The surface this binder covers is mostly helical. It belongs to a DUF1845 domain-containing protein from Pseudomonadaceae, and combines a stretch late in the chain, rich in lysine and alanine, with shorter patches from earlier in the sequence. The binder is an 87-residue minibinder. All structures and binding effects here are computed, with none measured in the laboratory.

Target sequence: MAEKQSIPRRFKYSTPSLAGTLVLNTEQAKRFGGNTFDTLTTSLFTIDVMARKMAKHNKSFNLKAVEDAVSSLIDSMKAEIAGEIQRMEHFLAAEKITSTVTYSNPMERKFRITSPEIKRVSDLINDFDRLIVLIDTAWLHGKLDSAEADEFRSKKVKAVTKCLKSLISHGMAARAKAYASPETADVQDEISKIEAEVAAEAKDREDAEAAEEAEELAQAV

Starting binder: DEDDDDDDFDDRYIRRFQNRFQKYMYELYQDLKDNGMGDGSKRVFKEFNKLLSDPDVVSRILRDIDDEDDIEEAAEEFLEALKLLLQ

Backbone model:
């Protein structure tokens, strides 16, 4: 069976994307901006392409229910974080606190917006980072003690983590559905392509970090 | 704070939760089958279990689950998502 050396179908697709950037100050938010964000990128893309495939080939398929389930998870969490940000900004203003904390090791990460929902998730992660900045600001100005600040940060980390894991679970269900039938072979090809692209980008980031580390050690000697 | 230090047992930790998660998923699949949600889901569960057999995937997705209620909740989230896709 040597005949199948033709160009794989995945090289023929022109996949659209926009440029996005995460700039994260806090260690809590930086955790979401690493491998978890890679997984979210493929998960949300997979949900989108699989749901649209189902809707195209089954008129009774409820595309809106799938879209609403995903949007509700993201919007509910964004609304909770936005509400907490507004409360913290009001609190700091009432306390006449005008200087905010700065961080010694912020993270900048470029990414491709390959589905509309990954942009909204990146906004959620940026908002979460801002909330932690406000909590740290109140803490260092003596308006929250260490136990209060720890509890507040931990509660919001846990809430955002649950939201992101729910999105990943939806992506895993969509992926499993896509690979369960030969009728979704075109969806399998699109998933394989995005997974390979995300893995290659992650590898490039790991290699760049390793090269910087080796250069720093060589200069220290 | 102290939660970060508990991640140092990653390989054993991941394997334990992976096995427990697959056990809960199998039990939930049997329940769906008994309630007539049918053979359409069987291939989906097979593909899902293949995905979960990759420890790198599990570590990125489920690594912070540290008690049985979190594992059960994750399995239920998967099944609710799957119901939306199965009609």
């Amino acid at each position: 069976m040597a005949e199948k050396q033709s160009i794989p179908r995945r090289f023929k697709y022109s996949t659209p994307s926009l440029a996005g950037t995460l700039v994260l100050n806090t260690e809590q938010a930086k955790r979401f901006g690493g491998n978890t964000f890679d997984t979210l990128t493929t998960s949300l893309f997979t949900i989108d392409v699989m749901a649209r495939k189902m809707a195209k080939h089954n008129k009774s398929f409820n595309l809106k229910a799938v879209e609403d389930a995903v949007s509700s998870l993201i919007d509910s969490m964004k609304a909770e974080i936005a509400g907490e940000i507004q409360r913290m900004e009001h609190f700091l203003a009432a306390e006449k606190i005008t200087s905010t904390v700065t961080y010694s090791n912020p993270m900048e990460r470029k990414f491709r917006i390959t589905s509309p929902e990954i942009k909204r998730v990146s906004d959620l992660i940026n908002d979460f980072d801002r909330l932690i900045v406000l909590i740290d600001t109140a803490w260092l100005h003596g308006k929250l003690d260490s136990a209060e600040a720890d509890e507040f940060r931990s509660k919001k980390v846990k809430a955002v983590t649950k939201c992101l894991k729910s999105l990943i679970s939806h992506g895993m269900a969509a992926r499993a559905k896509a690979y369960a039938s030969p009728e979704t072979a075109d969806v399998q090809d699109e998933i394989s392509k995005i997974e390979a692209e995300v893995a290659a980008e992650a590898k490039d980031r790991e290699d760049a970090e390793a090269a910087e580390e080796a250069e720093e050690l060589a200069q220290a000697v | 704070d102290e939660d970060d230090d508990d991640d140092d047992f990653d390989d054993r930790y991941i394997r334990r939760f992976q096995n427990r998660f697959q056990k809960y998923m199998y039990e939930l699949y049997q329940d769906l089958k008994d309630n007539g949600m049918g053979d359409g889901s069987k291939r989906v569960f097979k593909e899902f279990n293949k995905l979960l057999s990759d420890p790198d995937v599990v570590s990125r997705i489920l690594r912070d689950i540290d008690d049985e209620d979190d594992i059960e909740e994750a399995a239920e989230e998967f099944l609710e998502a799957l119901k939306l896709l199965l009609q």

Each candidate carries mutations in the binder and is compared with the baseline, the best design so far. The first baseline is the starting binder, which the model cannot place reliably on the target.

## Candidate 1

Does L51M+I61L reduce the binder's affinity for the target?

Prediction: No, it raises it, and the pair enters the baseline. The binder now has a defined position, with M51 in helix 2 against target M172 and R175, and L61 in helix 3 also against M172. Flexible methionine and differently branched leucine may fit better around this hydrophobic target residue, but neither mutation can be credited separately.

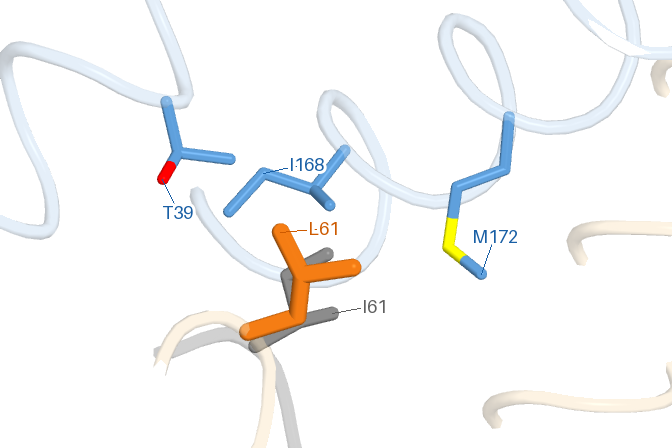
I61L near target T39, I168 and M172, with the old side chain gray, the new one orange and target residues blue. Dashes in these pictures mark polar contacts in a single prediction; the text counts only contacts that most of the models share.

## Candidate 2

Is there any binding benefit from D66H?

Prediction: No benefit, no harm, so the baseline stands. D66, in a binder loop, only grazes target K158, and histidine finds no lasting partner. Elsewhere, binder F78, A81 and L82 gain packing while M51, L85 and L86 lose some. These shifts may cancel, and the aspartate seems to contribute little.

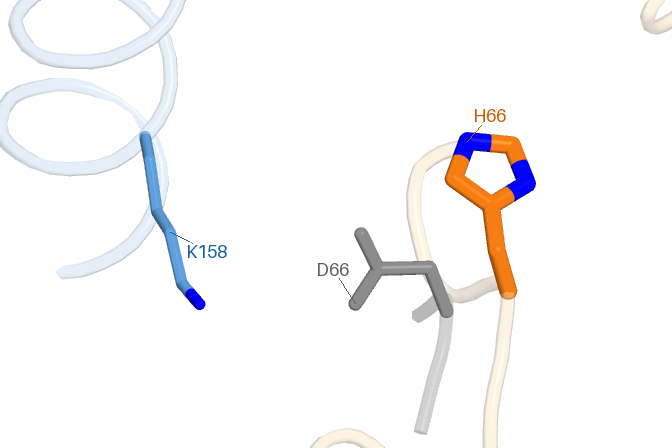
D66H beside target K158.

## Candidate 3

Would ordering E47Y give me a better binder than I have now?

Prediction: No, a much worse binder, and it is set aside. E47 in helix 2 lies against target A176, Y179 and A180. With tyrosine there, the complex has no reliable arrangement. A broad, rigid ring may fit poorly where a slender side chain can bend along the target helix.

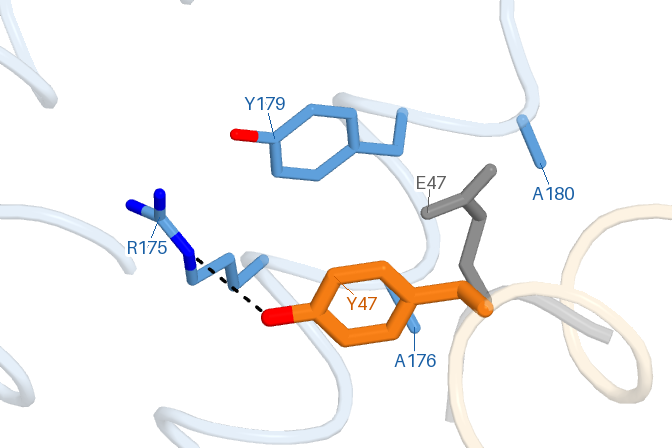
E47Y with target R175, A176, Y179 and A180.

## Candidate 4

Does S41G weaken binding to the target?

Prediction: No, it strengthens it greatly, and G41 joins the baseline. Neither serine nor glycine at this helix 2 position keeps a contact with the target. Elsewhere, binder F48 gains packing on target A173, M51 reaches target A176, and D64 forms a backbone hydrogen bond with target R31. Binder R43, F78 and L85 lose contacts with target alanines. Glycine's backbone freedom may let the helix settle differently, though this is an indirect explanation.

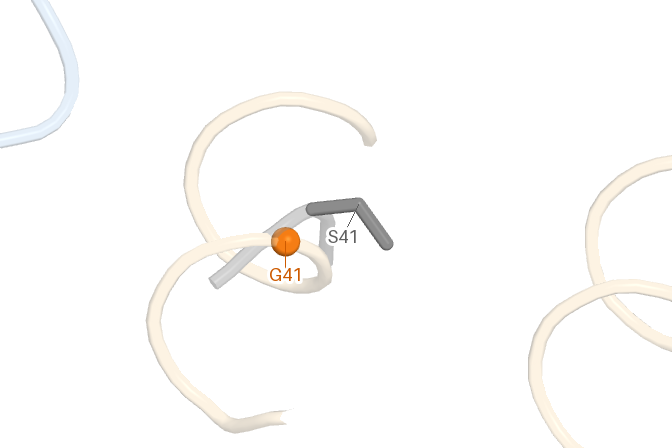
S41G, with no target residue close enough to be drawn.

## Candidate 5

Does R60N bring any binding benefit?

Prediction: None. It is a serious liability, and R60 stays. In helix 3, the arginine's backbone hydrogen bond with target N35 gives way to an asparagine hydrogen bond with target T39. Binder D64 trades its backbone bond to target R31 for a salt bridge, E47 gains packing on target A180, and I65 leaves target F32 and T36. The shorter, neutral residue may unsettle the following loop in a way the new contacts cannot offset.

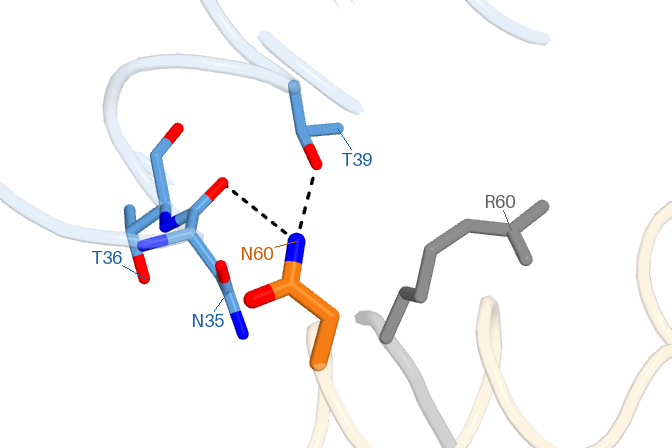
R60N with target N35, T36 and T39.

## Candidate 6

Would ordering F78A get me a better binder?

Prediction: Yes, a better binder, which becomes the baseline. F78 in helix 4 presses on target S169 and M172, whereas alanine only brushes S169. Binder L52 now reaches M172, and L61 and R63 form backbone hydrogen bonds with target K165. In exchange, binder I65 loses target F32 and T36, and D66 loses a salt bridge with K165. The ring may have been keeping its neighbors from a closer fit.

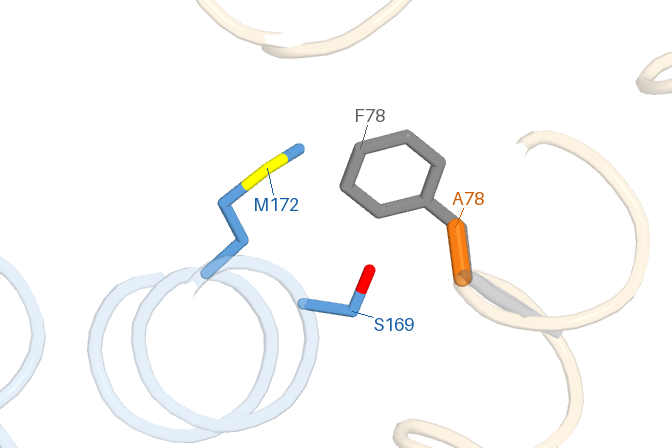
F78A with target S169 and M172.

## Candidate 7

Does D64V+D70Q reduce the binder's affinity?

Prediction: Yes, it reduces it sharply, and neither mutation is kept. In the baseline, loop residue D64 rests against target R31, and D70 in helix 4 forms a salt bridge with target K158. The candidate has no dependable placement. Removing negative charge opposite basic residues is a plausible cause, but the two effects cannot be separated here.

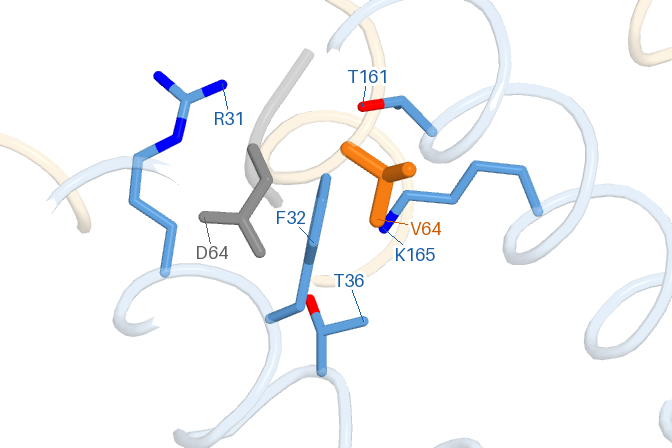
D64V, laid onto the baseline's pose, with target R31, F32, T36, T161 and K165.

## Candidate 8

Is any binding benefit expected from D10M?

Prediction: None. It is a major liability and is dropped. D10 in helix 1 has no persistent target contact, yet with methionine there the model cannot dock the binder with confidence. The contacts do not explain this result.

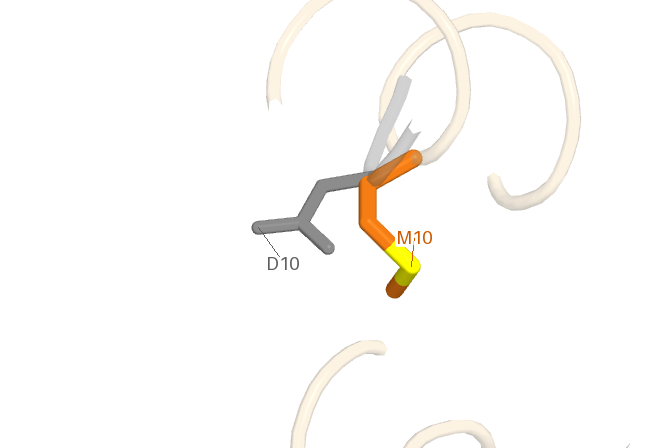
D10M, with no target residue near enough to appear.

## Candidate 9

Would ordering E73D give me a better binder than the baseline?

Prediction: No, an equivalent binder, so E73 remains. This helix 4 glutamate forms a salt bridge with target K162. Aspartate keeps the charge but is one carbon shorter and holds no steady contact, while binder L85 picks up target F61. The bridge appears dispensable, or else the new packing makes up for it.

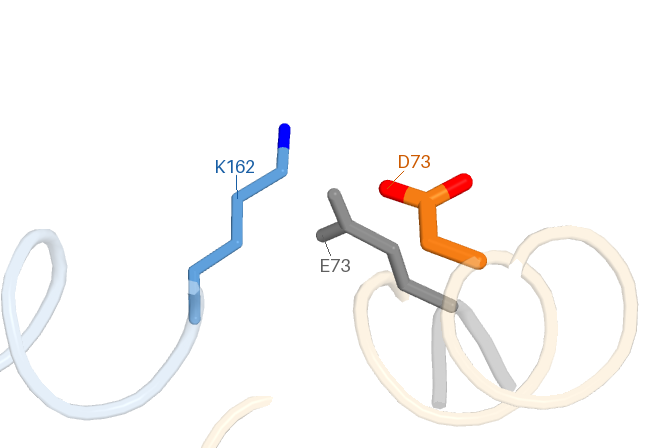
E73D beside target K162.

## Candidate 10

Does V44L lower affinity for the target?

Prediction: Yes, it lowers it greatly, and valine stays. V44 in helix 2 sits against target A176, K177 and A180. Leucine keeps A176 and K177 but loses A180. Small alanines let helices approach closely, so a longer side chain may prop them apart despite being hydrophobic too.

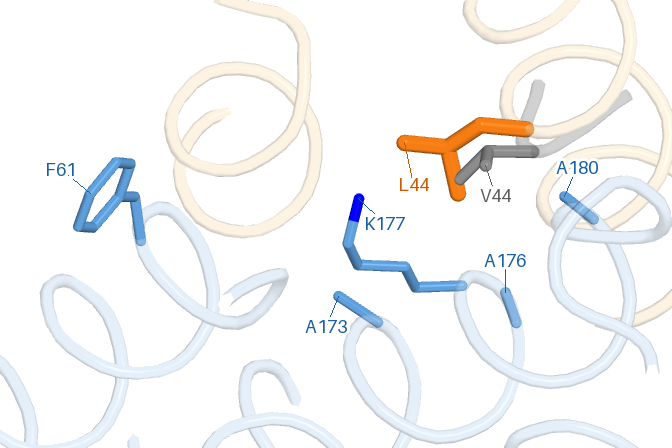
V44L with target F61, A173, A176, K177 and A180.

## Candidate 11

Any binding benefit from R63D?

Prediction: None. It is a heavy liability and is not kept. Binder loop residue R63 lies against target N35 and makes a backbone hydrogen bond with target K165. Aspartate preserves that bond but loses the packing. Arginine's length or positive charge may matter in an otherwise acidic loop, and a negative charge near K165 does not compensate.

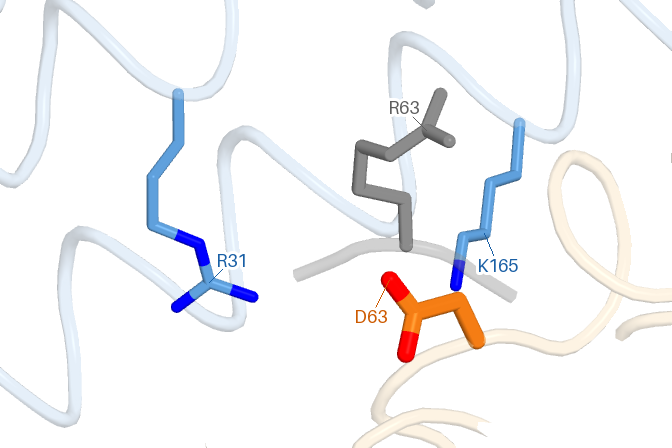
R63D, with the old binder laid onto the new pose, near target R31 and K165.

## Candidate 12

Would an order for E47P get me a better binder?

Prediction: No, a far worse binder, so the baseline holds. E47 packs against target A176 and Y179, while the proline candidate has no trustworthy position. Proline lacks the backbone NH needed for helical hydrogen bonding and may distort helix 2. Like tyrosine, it also replaces a flexible chain with a ring.

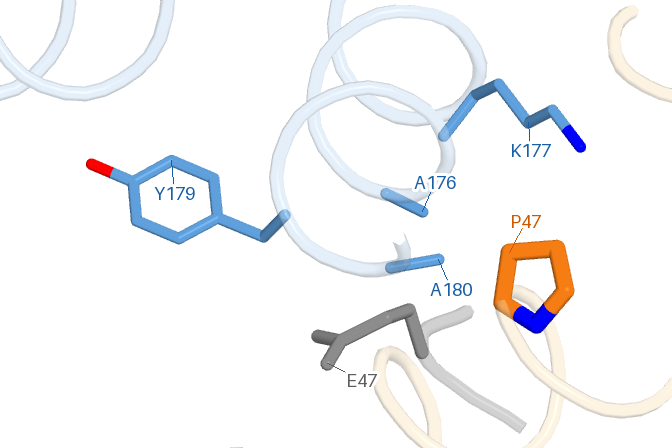
E47P with target A176, K177, Y179 and A180.

## Candidate 13

Does D70W reduce the binder's affinity for the target?

Prediction: Yes, it reduces it steeply, and D70 is retained. Tryptophan gives up the salt bridge with target K158 and leans on target K165. Along helix 4, binder A74 and E77 gain contacts around target S169 and H170, while A81 loses S169. Binder R63 also loses its bond to K165, and E73 its bridge to target K162. Lost charge and added bulk may together shift the helix into a poorer fit.

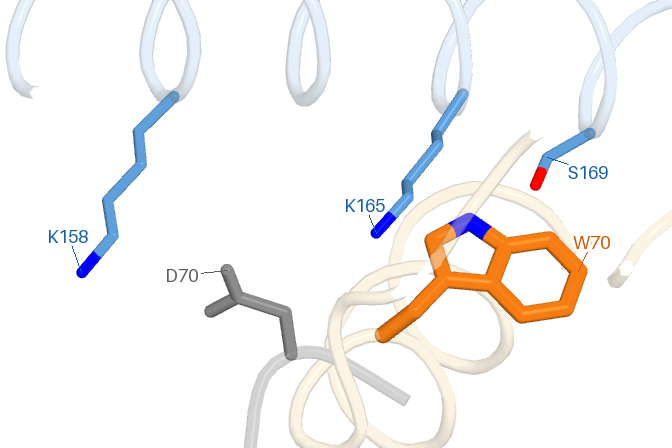
D70W with target K158, K165 and S169.

## Candidate 14

Does L84H offer any binding benefit?

Prediction: None. It is a large liability, and leucine stays. L84 in helix 4 covers target A65 and V66. Histidine keeps A65, trades V66 for target A69 and hydrogen bonds to target H170, while binder L61 loses its backbone bond to target K165. This nonpolar patch probably suits leucine better than a polar ring, even one that finds a partner.

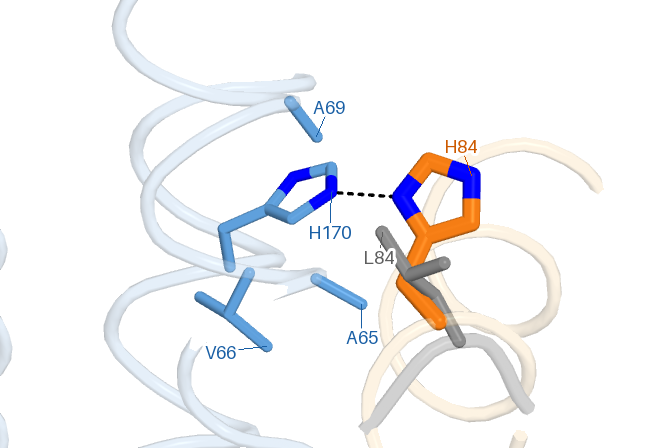
L84H with target A65, V66, A69 and H170.

## Candidate 15

Would ordering E47M give me a better binder than I have now?

Prediction: No, an equivalent binder, and the baseline keeps E47. Methionine maintains the packing on target A176 and Y179 and adds A180. Set beside tyrosine and proline, this suggests that the position needs a flexible, helix-compatible side chain and can do without the charge.

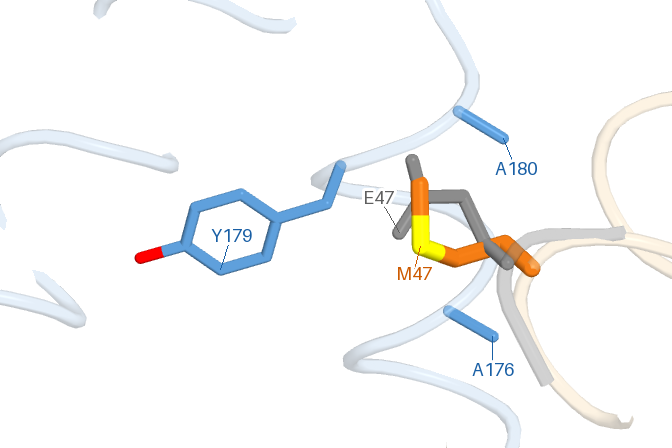
E47M with target A176, Y179 and A180.

## Candidate 16

Does F48V weaken the binder's hold on the target?

Prediction: Yes, it weakens it severely, so F48 stays. This helix 2 ring spans target M172, A173 and A176, and the valine candidate cannot be placed with confidence. Valine is probably too short to cover the same hydrophobic surface, and it is also less favorable in a helix.

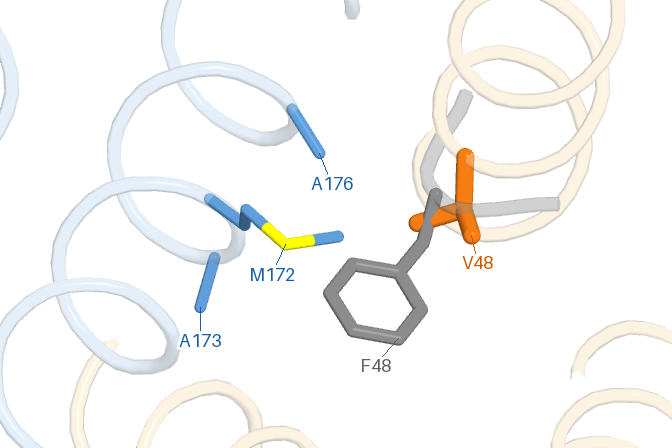
F48V with target M172, A173 and A176.

## Candidate 17

Is there any binding benefit from R63D+D64V?

Prediction: None. The pair is a severe liability and is discarded. In the binder loop, D63 still touches target N35 and hydrogen bonds to it, but lacks arginine's backbone bond to target K165. V64 contacts target T36 and K165 in place of R31. Binder R43 gains target A180 and E73 bridges to K165, while L61 loses its backbone bond there. R63D alone is already predicted to be very harmful, so valine's share is unclear, but it provides no rescue.

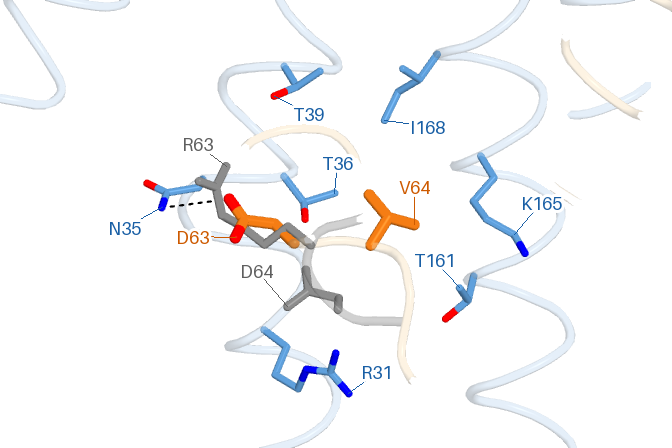
R63D+D64V with target R31, N35, T36, T39, T161, K165 and I168.

## Candidate 18

Would ordering D64A get me a better binder?

Prediction: No, a much worse binder, and D64 remains. Aspartate rests against target R31, and with alanine the complex has no reliable arrangement. Both candidates containing D64V also fare badly, but this one isolates the position. The aspartate may complement the basic surroundings or help shape the loop.

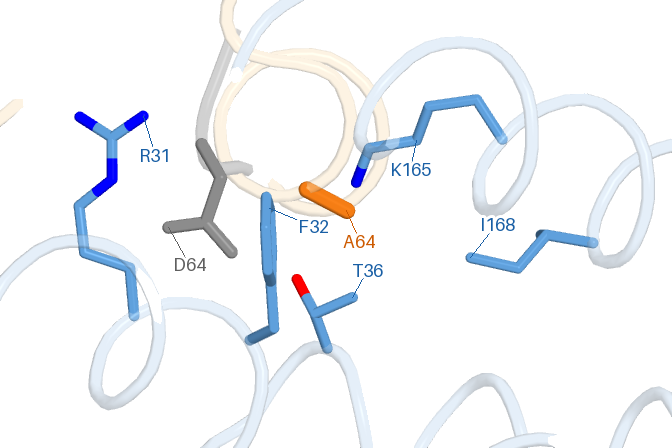
D64A, laid onto the baseline's pose, with target R31, F32, T36, K165 and I168.

## What this target wants from a binder

The best design is candidate 6, carrying S41G+L51M+F78A+I61L. It is predicted to bind far better than the starting binder, with a confidently modelled interface.

Final binder: DEDDDDDDFDDRYIRRFQNRFQKYMYELYQDLKDNGMGDGGKRVFKEFNKMLSDPDVVSRLLRDIDDEDDIEEAAEEALEALKLLLQ

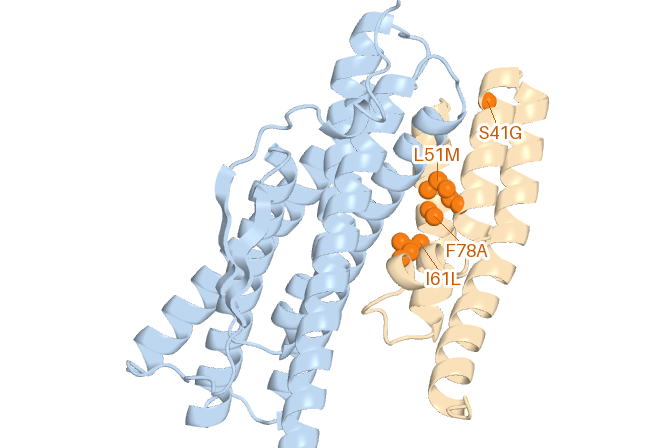
The final complex, with the target pale blue, the binder pale orange and side chains that differ from the start as orange spheres.

The predictions favor closely fitted hydrophobic packing along the target helix from M172 to A180. Binder F48, M51, L52 and L61 gather around target M172. The binder does best with a large ring at 48, compact valine at 44, and flexible glutamate or methionine at 47. Small residues are favored at 78 and, away from the interface, at 41. In helix 4, binder L84 and L85 cover the patch around target V66, with leucine preferred to histidine at 84.

On the polar side, the predictions favor keeping binder R60, R63 near target N35, D64 against target R31, and D70 paired with target K158, along with the backbone bonds to target K165. Binder positions 66 and 73 tolerate the substitutions tried.

The predictions argue against tyrosine or proline at binder position 47, extra length at 44, shrinking 48, a bulky ring at 70 or 78, and nonpolar replacements for D64 or D10. A new hydrogen bond or added packing does not by itself improve predicted binding, and the fit of neighboring residues appears to matter as much.